Engineer: The target is a DUF2290 domain-containing protein from Bacteroidota, possibly just one domain of it: MTINETYQEITSITQKIIENGLSIDEKWPNRSGTKISWQDQRDLSIALRNIPYSEKYNVLKNDRNFNFKMVDGALIQMMYEYNATGRNLISHRLAFFPSPTLERYDNAPEAYEEQYFGDSEFHDMIEKNVVAFPIRFDYNVDENMFTEIEHPYSHVTFGEYEYCRVPVNSPITPSIFINFILRNFYNYAFRTKGVFCEISESKFPNTITENESKVLHFNIV

The starting binder is a 66-residue minibinder: SFEKLREKSEKIAEKMEKGEYSKEEKQEKADGLLIGFAPFFTNPEQPEEIVALARESLRRVNEALS

Backbone model:
């Protein structure tokens, strides 16, 4: 998948999210040289490392450091970096930041009515998998960062701990990432309203090693 | 609870191995188990035995998924 294909895919995803009413704030993708993101941004992840998640979330939200703010307050980030020709992926960072104040509908229906206007379809979208931690898919081609099993080229992390990287079969496309988010956290939209992205035939090659495939790993398509 | 999640993962893995799920259902089940087990292997204070059991449960599901 080339930089142009990634840009077009994120553009199509952005339009689909807006058209289906799944976001309350959004940015169209920005391409700056060999990088695709929501805006020209400094890397803020290091500066946020040692503060509580609710504070990190509020900084990202208030600075609008995201592609989408979803109807439940979750923030979604998609960043890709390519080589000079735009043919080879160098890195990606794909992140899902759930709202720290999100409640299950059954536990706090009045909170949903105040925050989400009592939309029963919205309630069903978020009830299935309420998580209290960020989910991040990272890829980097740099061999100096790579350690088989402990720091795979492509991996997923949960929460703020760097200790438990789960190997992922390959870098993941924007559509695979967004379908993962929709399938797990907006399931009513995904299954009942058919809100999903078509998976491109243009994919990234596998980067998982034989030894990584023999331990805990994630195959995502 | 952790024990109930492990029992669920074993049943899901068995159904995957028997071909009882569509491709899309397999992915949904695998996603849900990965997300569900995350609290048990992302906490550095978690007992090593609990982390190992969580990883083993997910390994079986991943084998059945492919």
């Amino acid at each position: 998948m080339t930089i142009n294909e990634t840009y077009q895919e994120i553009t199509s995803i952005t339009q689909k999210i807006i058209e289906n009413g799944l976001s309350i704030d959004e940015k169209w993708p920005n391409r700056s040289g060999t990088k695709i993101s929501w805006q020209d941004q400094r890397d803020l992840s290091i500066a946020l490392r040692n503060i509580p998640y609710s504070e990190k979330y509020n900084v990202l939200k208030n600075d609008r450091n995201f592609n989408f703010k979803m109807v439940d307050g979750a923030l979604i980030q998609m960043m890709y970096e390519y080589n000079a020709t735009g043919r080879n992926l160098i890195s990606h960072r794909l992140a899902f930041f759930p709202s720290p104040t999100l409640e299950r509908y059954d536990n706090a229906p009045e909170a949903y009515e105040e925050q989400y206007f009592g939309d029963s379809e919205f309630h069903d979208m978020i009830e299935k998998n309420v998580v209290a931690f960020p989910i991040r898919f990272d890829y980097n081609v740099d061999e100096n960062m790579f350690t088989e099993i402990e720091h795979p080229y492509s991996h997923v992390t949960f929460g703020e701990y760097e200790y438990c990287r789960v190997p992922v079969n390959s870098p993941i496309t924007p559509s695979i990432f967004i379908n993962f988010i929709l399938r797990n956290f907006y399931n009513y939209a995904f299954r009942t309203k058919g809100v999903f992205c078509e998976i491109s035939e243009s994919k990234f090659p596998n980067t998982i090693t034989e030894n990584e495939s023999k331990v805990l790993h994630f195959n995502i398509v | 609870s952790f024990e109930k999640l492990r029992e669920k993962s074993e049943k899901i893995a068995e159904k995957m191995e028997k071909g009882e799920y569509s491709k899309e259902e397999k992915q949904e089940k695998a996603d849900g188990l990965l997300i569900g087990f995350a609290p048990f292997f992302t906490n550095p204070e978690q007992p090593e035995e609990i982390v190992a059991l969580a990883r083993e449960s997910l390994r079986r599901v991943n084998e059945a998924l492919s």

What does the site look like?

Analyst: Every structure and binding outcome here is computed from models of the complex, not measured. The target offers a hydrophobic surface, including F133, F158, F180 and F185, bordered by R183 and R191 and by its C-terminal stretch, V215 to V221. Binder helix 2 lies across the phenylalanines, while helix 3 meets target L216 and H217.

Engineer: What does I35V do in binder helix 2?

Analyst: It is predicted to boost binding and becomes the running best. Isoleucine packs on target F180, N184 and F185, and valine keeps the phenylalanine contacts. Binder D31 trades its hydrogen bond to target N184 for packing on F218, and binder R55 leaves target L216. The smaller side chain may let the helix settle differently.

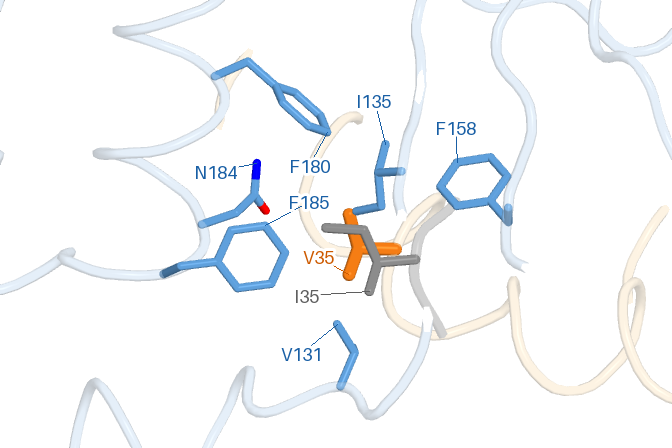
I35V near target F180, N184 and F185, with the old side chain gray, the new one orange and target residues blue. Dashes in these pictures mark polar contacts in a single prediction; a bond that most other predictions lack is treated as absent in the text.

Engineer: And D31N, a turn earlier?

Analyst: That is predicted to diminish binding, so aspartate stays. Binder D31 packs on target F180 and F218 and forms a salt bridge with R183. Asparagine has a similar shape but no charge, which probably costs that pairing. The variant cannot be placed reliably.

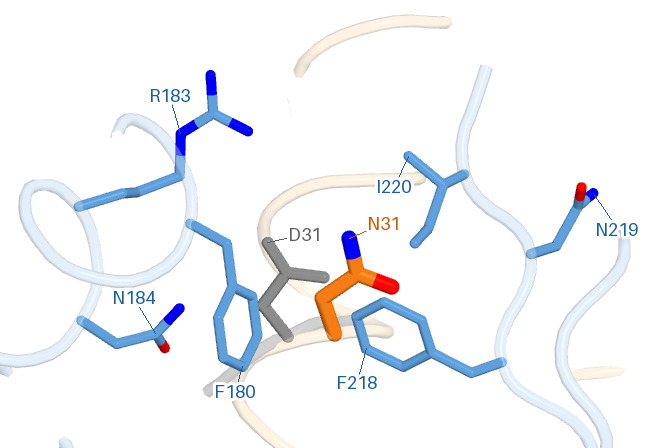
D31N with target F180, R183 and F218.

Engineer: What about N62Q in helix 3?

Analyst: Predicted binding diminishes sharply, and the mutation is dropped. Binder N62 hydrogen-bonds to the backbone of target H217. Glutamine carries the same amide one carbon farther out, which may fit poorly in this particular design, though its pose is too uncertain to tell.

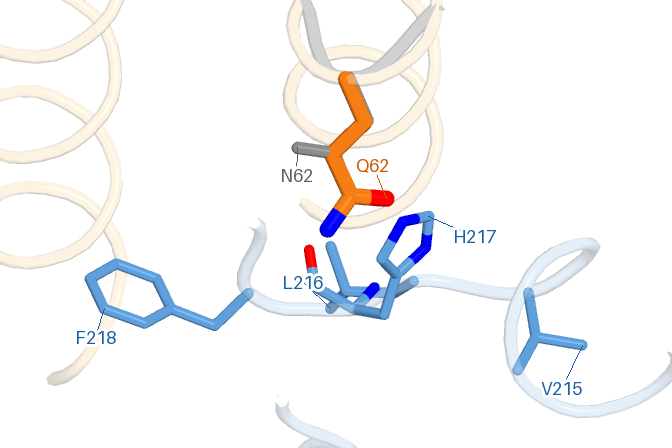
N62Q laid onto the earlier design's pose, beside target L216 and H217.

Engineer: How does R59L fare on the same helix?

Analyst: It is predicted to boost binding and joins the running best. Arginine has no steady target contact, whereas leucine packs on target V215, and binder N62 gains packing on H217. A nonpolar side chain plausibly suits that valine better than a flexible, charged one.

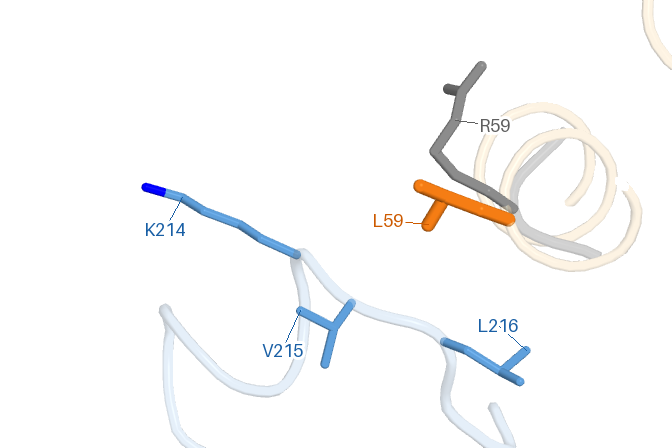
R59L beside target K214, V215 and L216.

Engineer: What happens with E28Q+V35A+P39L+F41D?

Analyst: Together they are predicted to diminish binding greatly, and none is kept. In the running best, E28 forms a salt bridge with target R191, V35 and P39 pack on target F133, and F41 packs on target C164, V166 and L216. The variant removes a charge, shrinks one hydrophobic side chain, replaces proline with a bulkier one and puts an acid at a nonpolar patch. With no dependable pose, the blame cannot be divided.

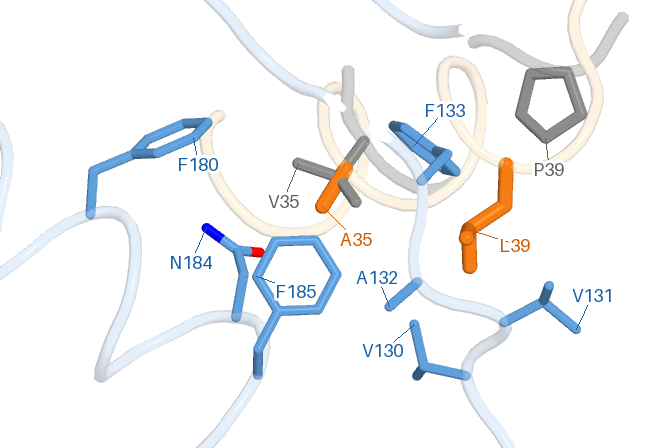
V35A and P39L laid onto the earlier design's pose, near target F133, F180 and F185.

Engineer: And D31N now that L59 is present?

Analyst: It is predicted to diminish binding severely and is rejected. The binding arrangement becomes unclear, and the likely cause is again the missing charge opposite target R183.

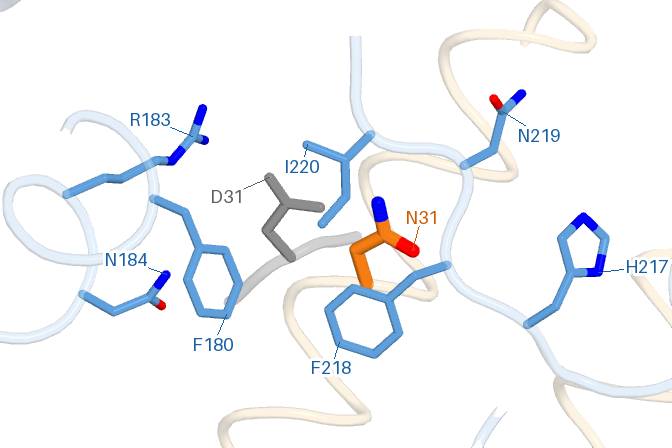
D31N among target F180, R183, N184 and F218.

Engineer: What does Q27M do in helix 2?

Analyst: Predicted binding is greatly diminished, so glutamine remains. Binder Q27 packs on target V221 and hydrogen-bonds to the backbone of N219 and V221. Methionine is similar in length but lacks the amide, so losing those bonds may explain why no convincing pose emerges.

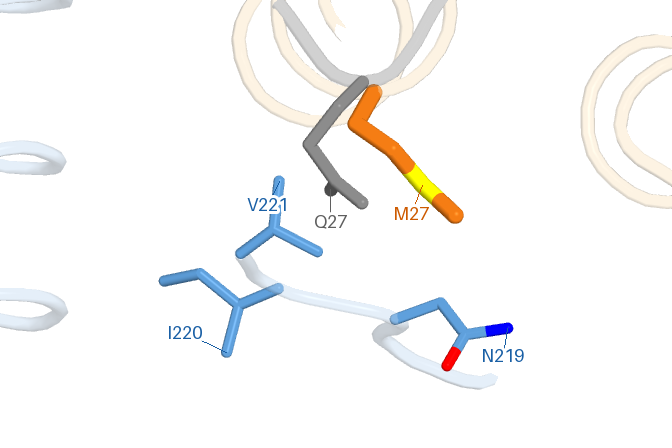
Q27M beside target N219, I220 and V221.

Engineer: And K23R, nearby?

Analyst: This one is predicted to boost binding and is carried forward. Both side chains pack on target V221. Binder Q27 loses its packing there, while farther along, binder T42 packs on target Y161 and binder N43 hydrogen-bonds to it. Arginine offers more hydrogen-bond donors, but the local contacts don't explain the gain.

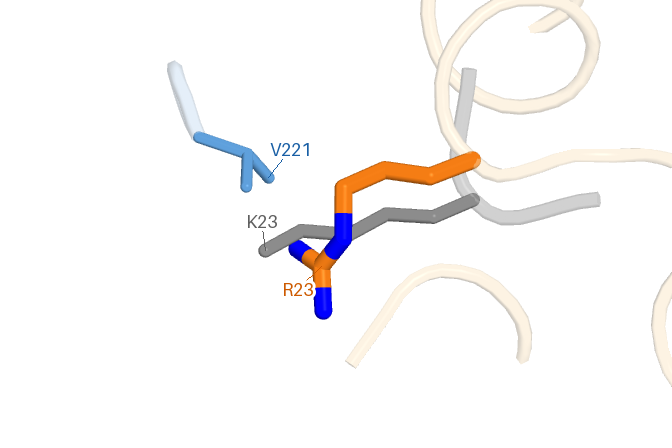
K23R next to target V221.

Engineer: What does D31N do alongside R23?

Analyst: It is predicted to diminish binding markedly, leaving the running best unchanged and the variant's placement uncertain. A neutral amide apparently cannot stand in for the carboxylate that pairs with target R183.

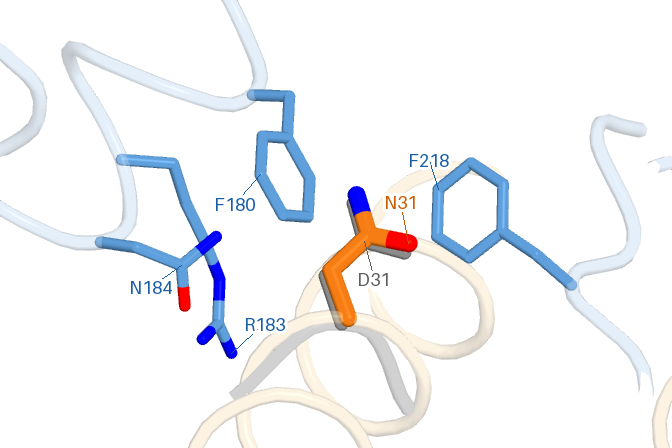
D31N facing target F180, R183, N184 and F218.

Engineer: How about L65I, near the binder's C-terminus?

Analyst: The prediction is sharply diminished binding, and leucine stays. Binder L65 only grazes target N219, and the variant has no trustworthy pose. The contacts don't account for so large an effect.

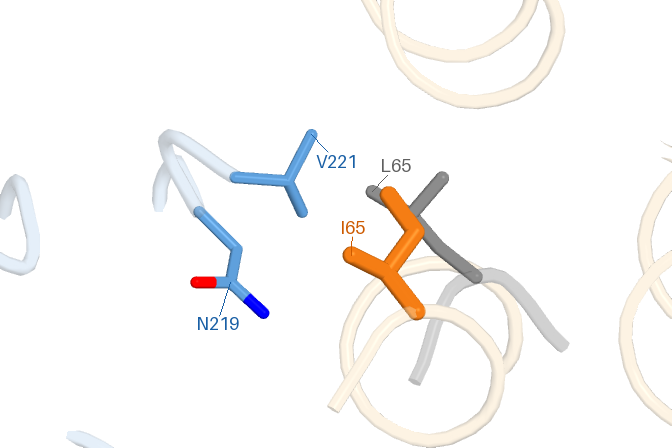
L65I near target N219 and V221.

Engineer: What comes of E28R+A38L+T42S+L58V?

Analyst: The set is predicted to diminish binding heavily and is discarded. Arginine at 28 would face target R183 and R191, replacing attraction with repulsion. Leucine at 38 could crowd target F133 and F158, where alanine fits. Binder T42 packs on target F158, Y161 and C164, and binder L58 on target L216, and both shrink. The complex is unresolved, so no single cause stands out.

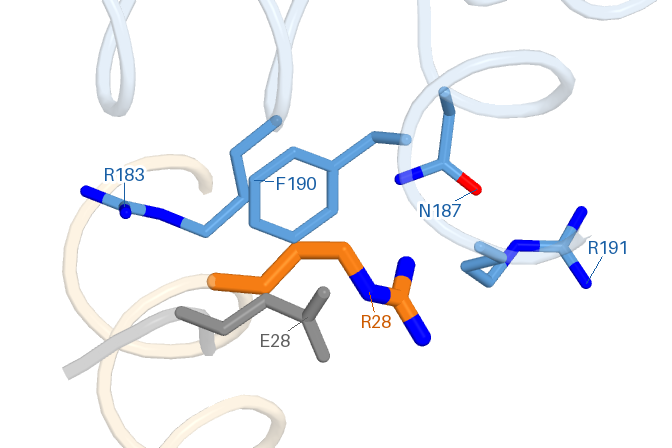
E28R with target R183, N187 and R191.

Engineer: And A30S in helix 2?

Analyst: Binding is predicted to get a boost, so S30 enters the running best. Alanine makes no lasting contact, while serine brushes target F218 and N219. Binder Q27 regains packing on target V221, and binder T42 loses target Y161. A small polar group may suit this edge, though such light contact is thin evidence.

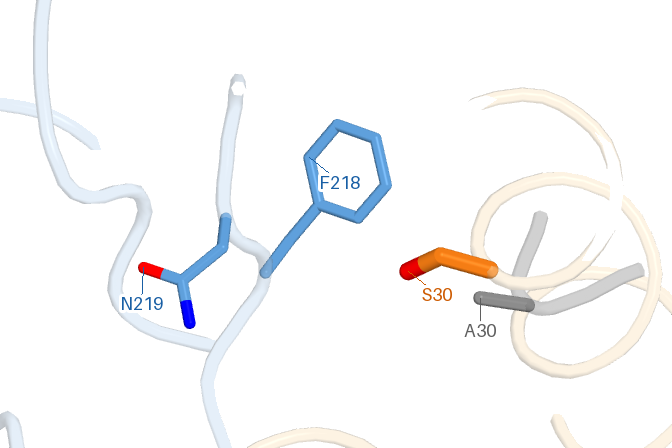
A30S beside target F218 and N219.

Engineer: What about D31N with serine next door?

Analyst: It is predicted to diminish binding steeply and is not adopted. The model finds no reliable fit, and S30 seemingly cannot make up for the salt bridge to target R183.

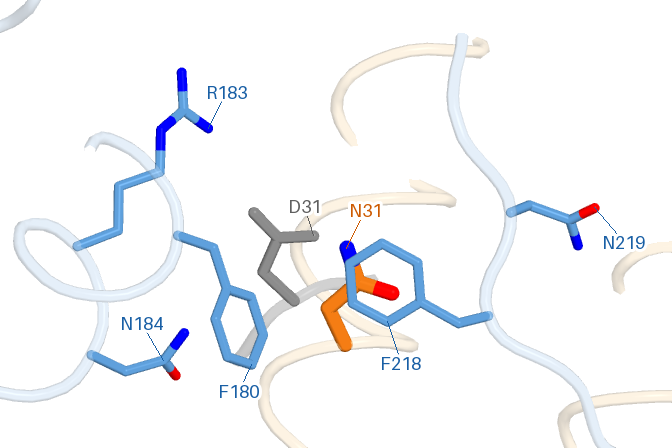
D31N near target R183, F218 and N219.

Engineer: How does S9A+T42A+N62Q+L65I turn out?

Analyst: The combination is predicted to boost binding and becomes the running best. Binder position 9, in helix 1, stays clear of the target. Position 42 swaps packing on target F158 for C164. Q62 keeps asparagine's contacts with target H217 and adds a hydrogen bond to the V215 backbone. I65 only skims target V221, where leucine packs, and binder L59 gains target L216.

N62Q and L65I each diminish predicted binding alone in earlier designs, so their effects seem to depend on the surrounding sequence. No one mutation can take the credit.

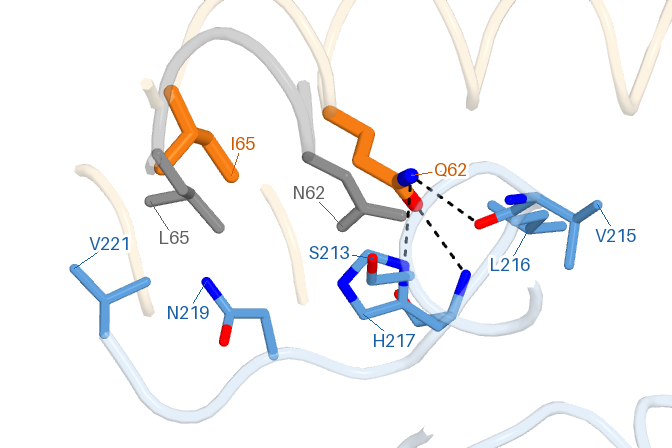
N62Q and L65I along target V215, H217, N219 and V221.

Engineer: And D31N in this background?

Analyst: It is predicted to diminish binding, so D31 is retained. Here a pose is available: N31 keeps target F218 and hydrogen-bonds to the N219 backbone, but loses F180 and the R183 salt bridge. Binder E28 picks up R183 and binder E24 packs on target V221, while binder R23 loses V221 and binder Q27 loses its bond to N219. The new contacts apparently fall short of replacing the old.

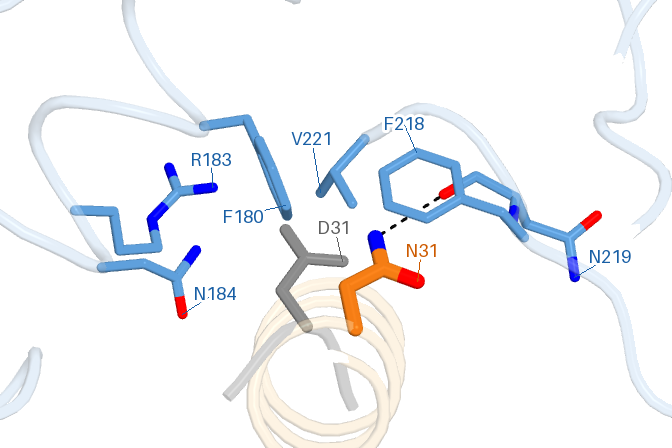
D31N with target F180, R183, F218, N219 and V221.

Engineer: Which design is best overall?

Analyst: The one carrying S9A+K23R+A30S+I35V+T42A+R59L+N62Q+L65I. It has a confidently modelled interface and is predicted to bind far better than the start: SFEKLREKAEKIAEKMEKGEYSREEKQEKSDGLLVGFAPFFANPEQPEEIVALARESLLRVQEAIS

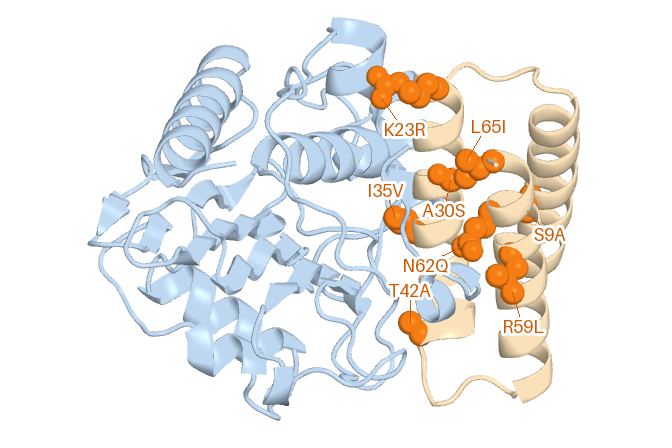
The final complex, with the target pale blue, the binder pale orange and side chains that differ from the start as orange spheres.

Engineer: So what does this target want from a binder?

Analyst: The predictions favor an acid at binder 31, opposite target R183, and an amide at 27 for the backbone of target N219 and V221. E28 pairs with target R191, though it is never changed alone. Binder L34, V35, A38, P39 and F41 cover the phenylalanine surface, with valine preferred to isoleucine at 35. Leucines at 58 and 59 cover target V215 and L216, and arginine at 23 and serine at 30 are favored along the target's tail. Position 62 bonds to target H217 through an amide, with Q62 and I65 favored only as part of their combination.

The predictions argue against neutralizing D31 or making position 27 nonpolar. More tentatively, they warn against a positive charge at 28, bulk at 38 and an acid at 41.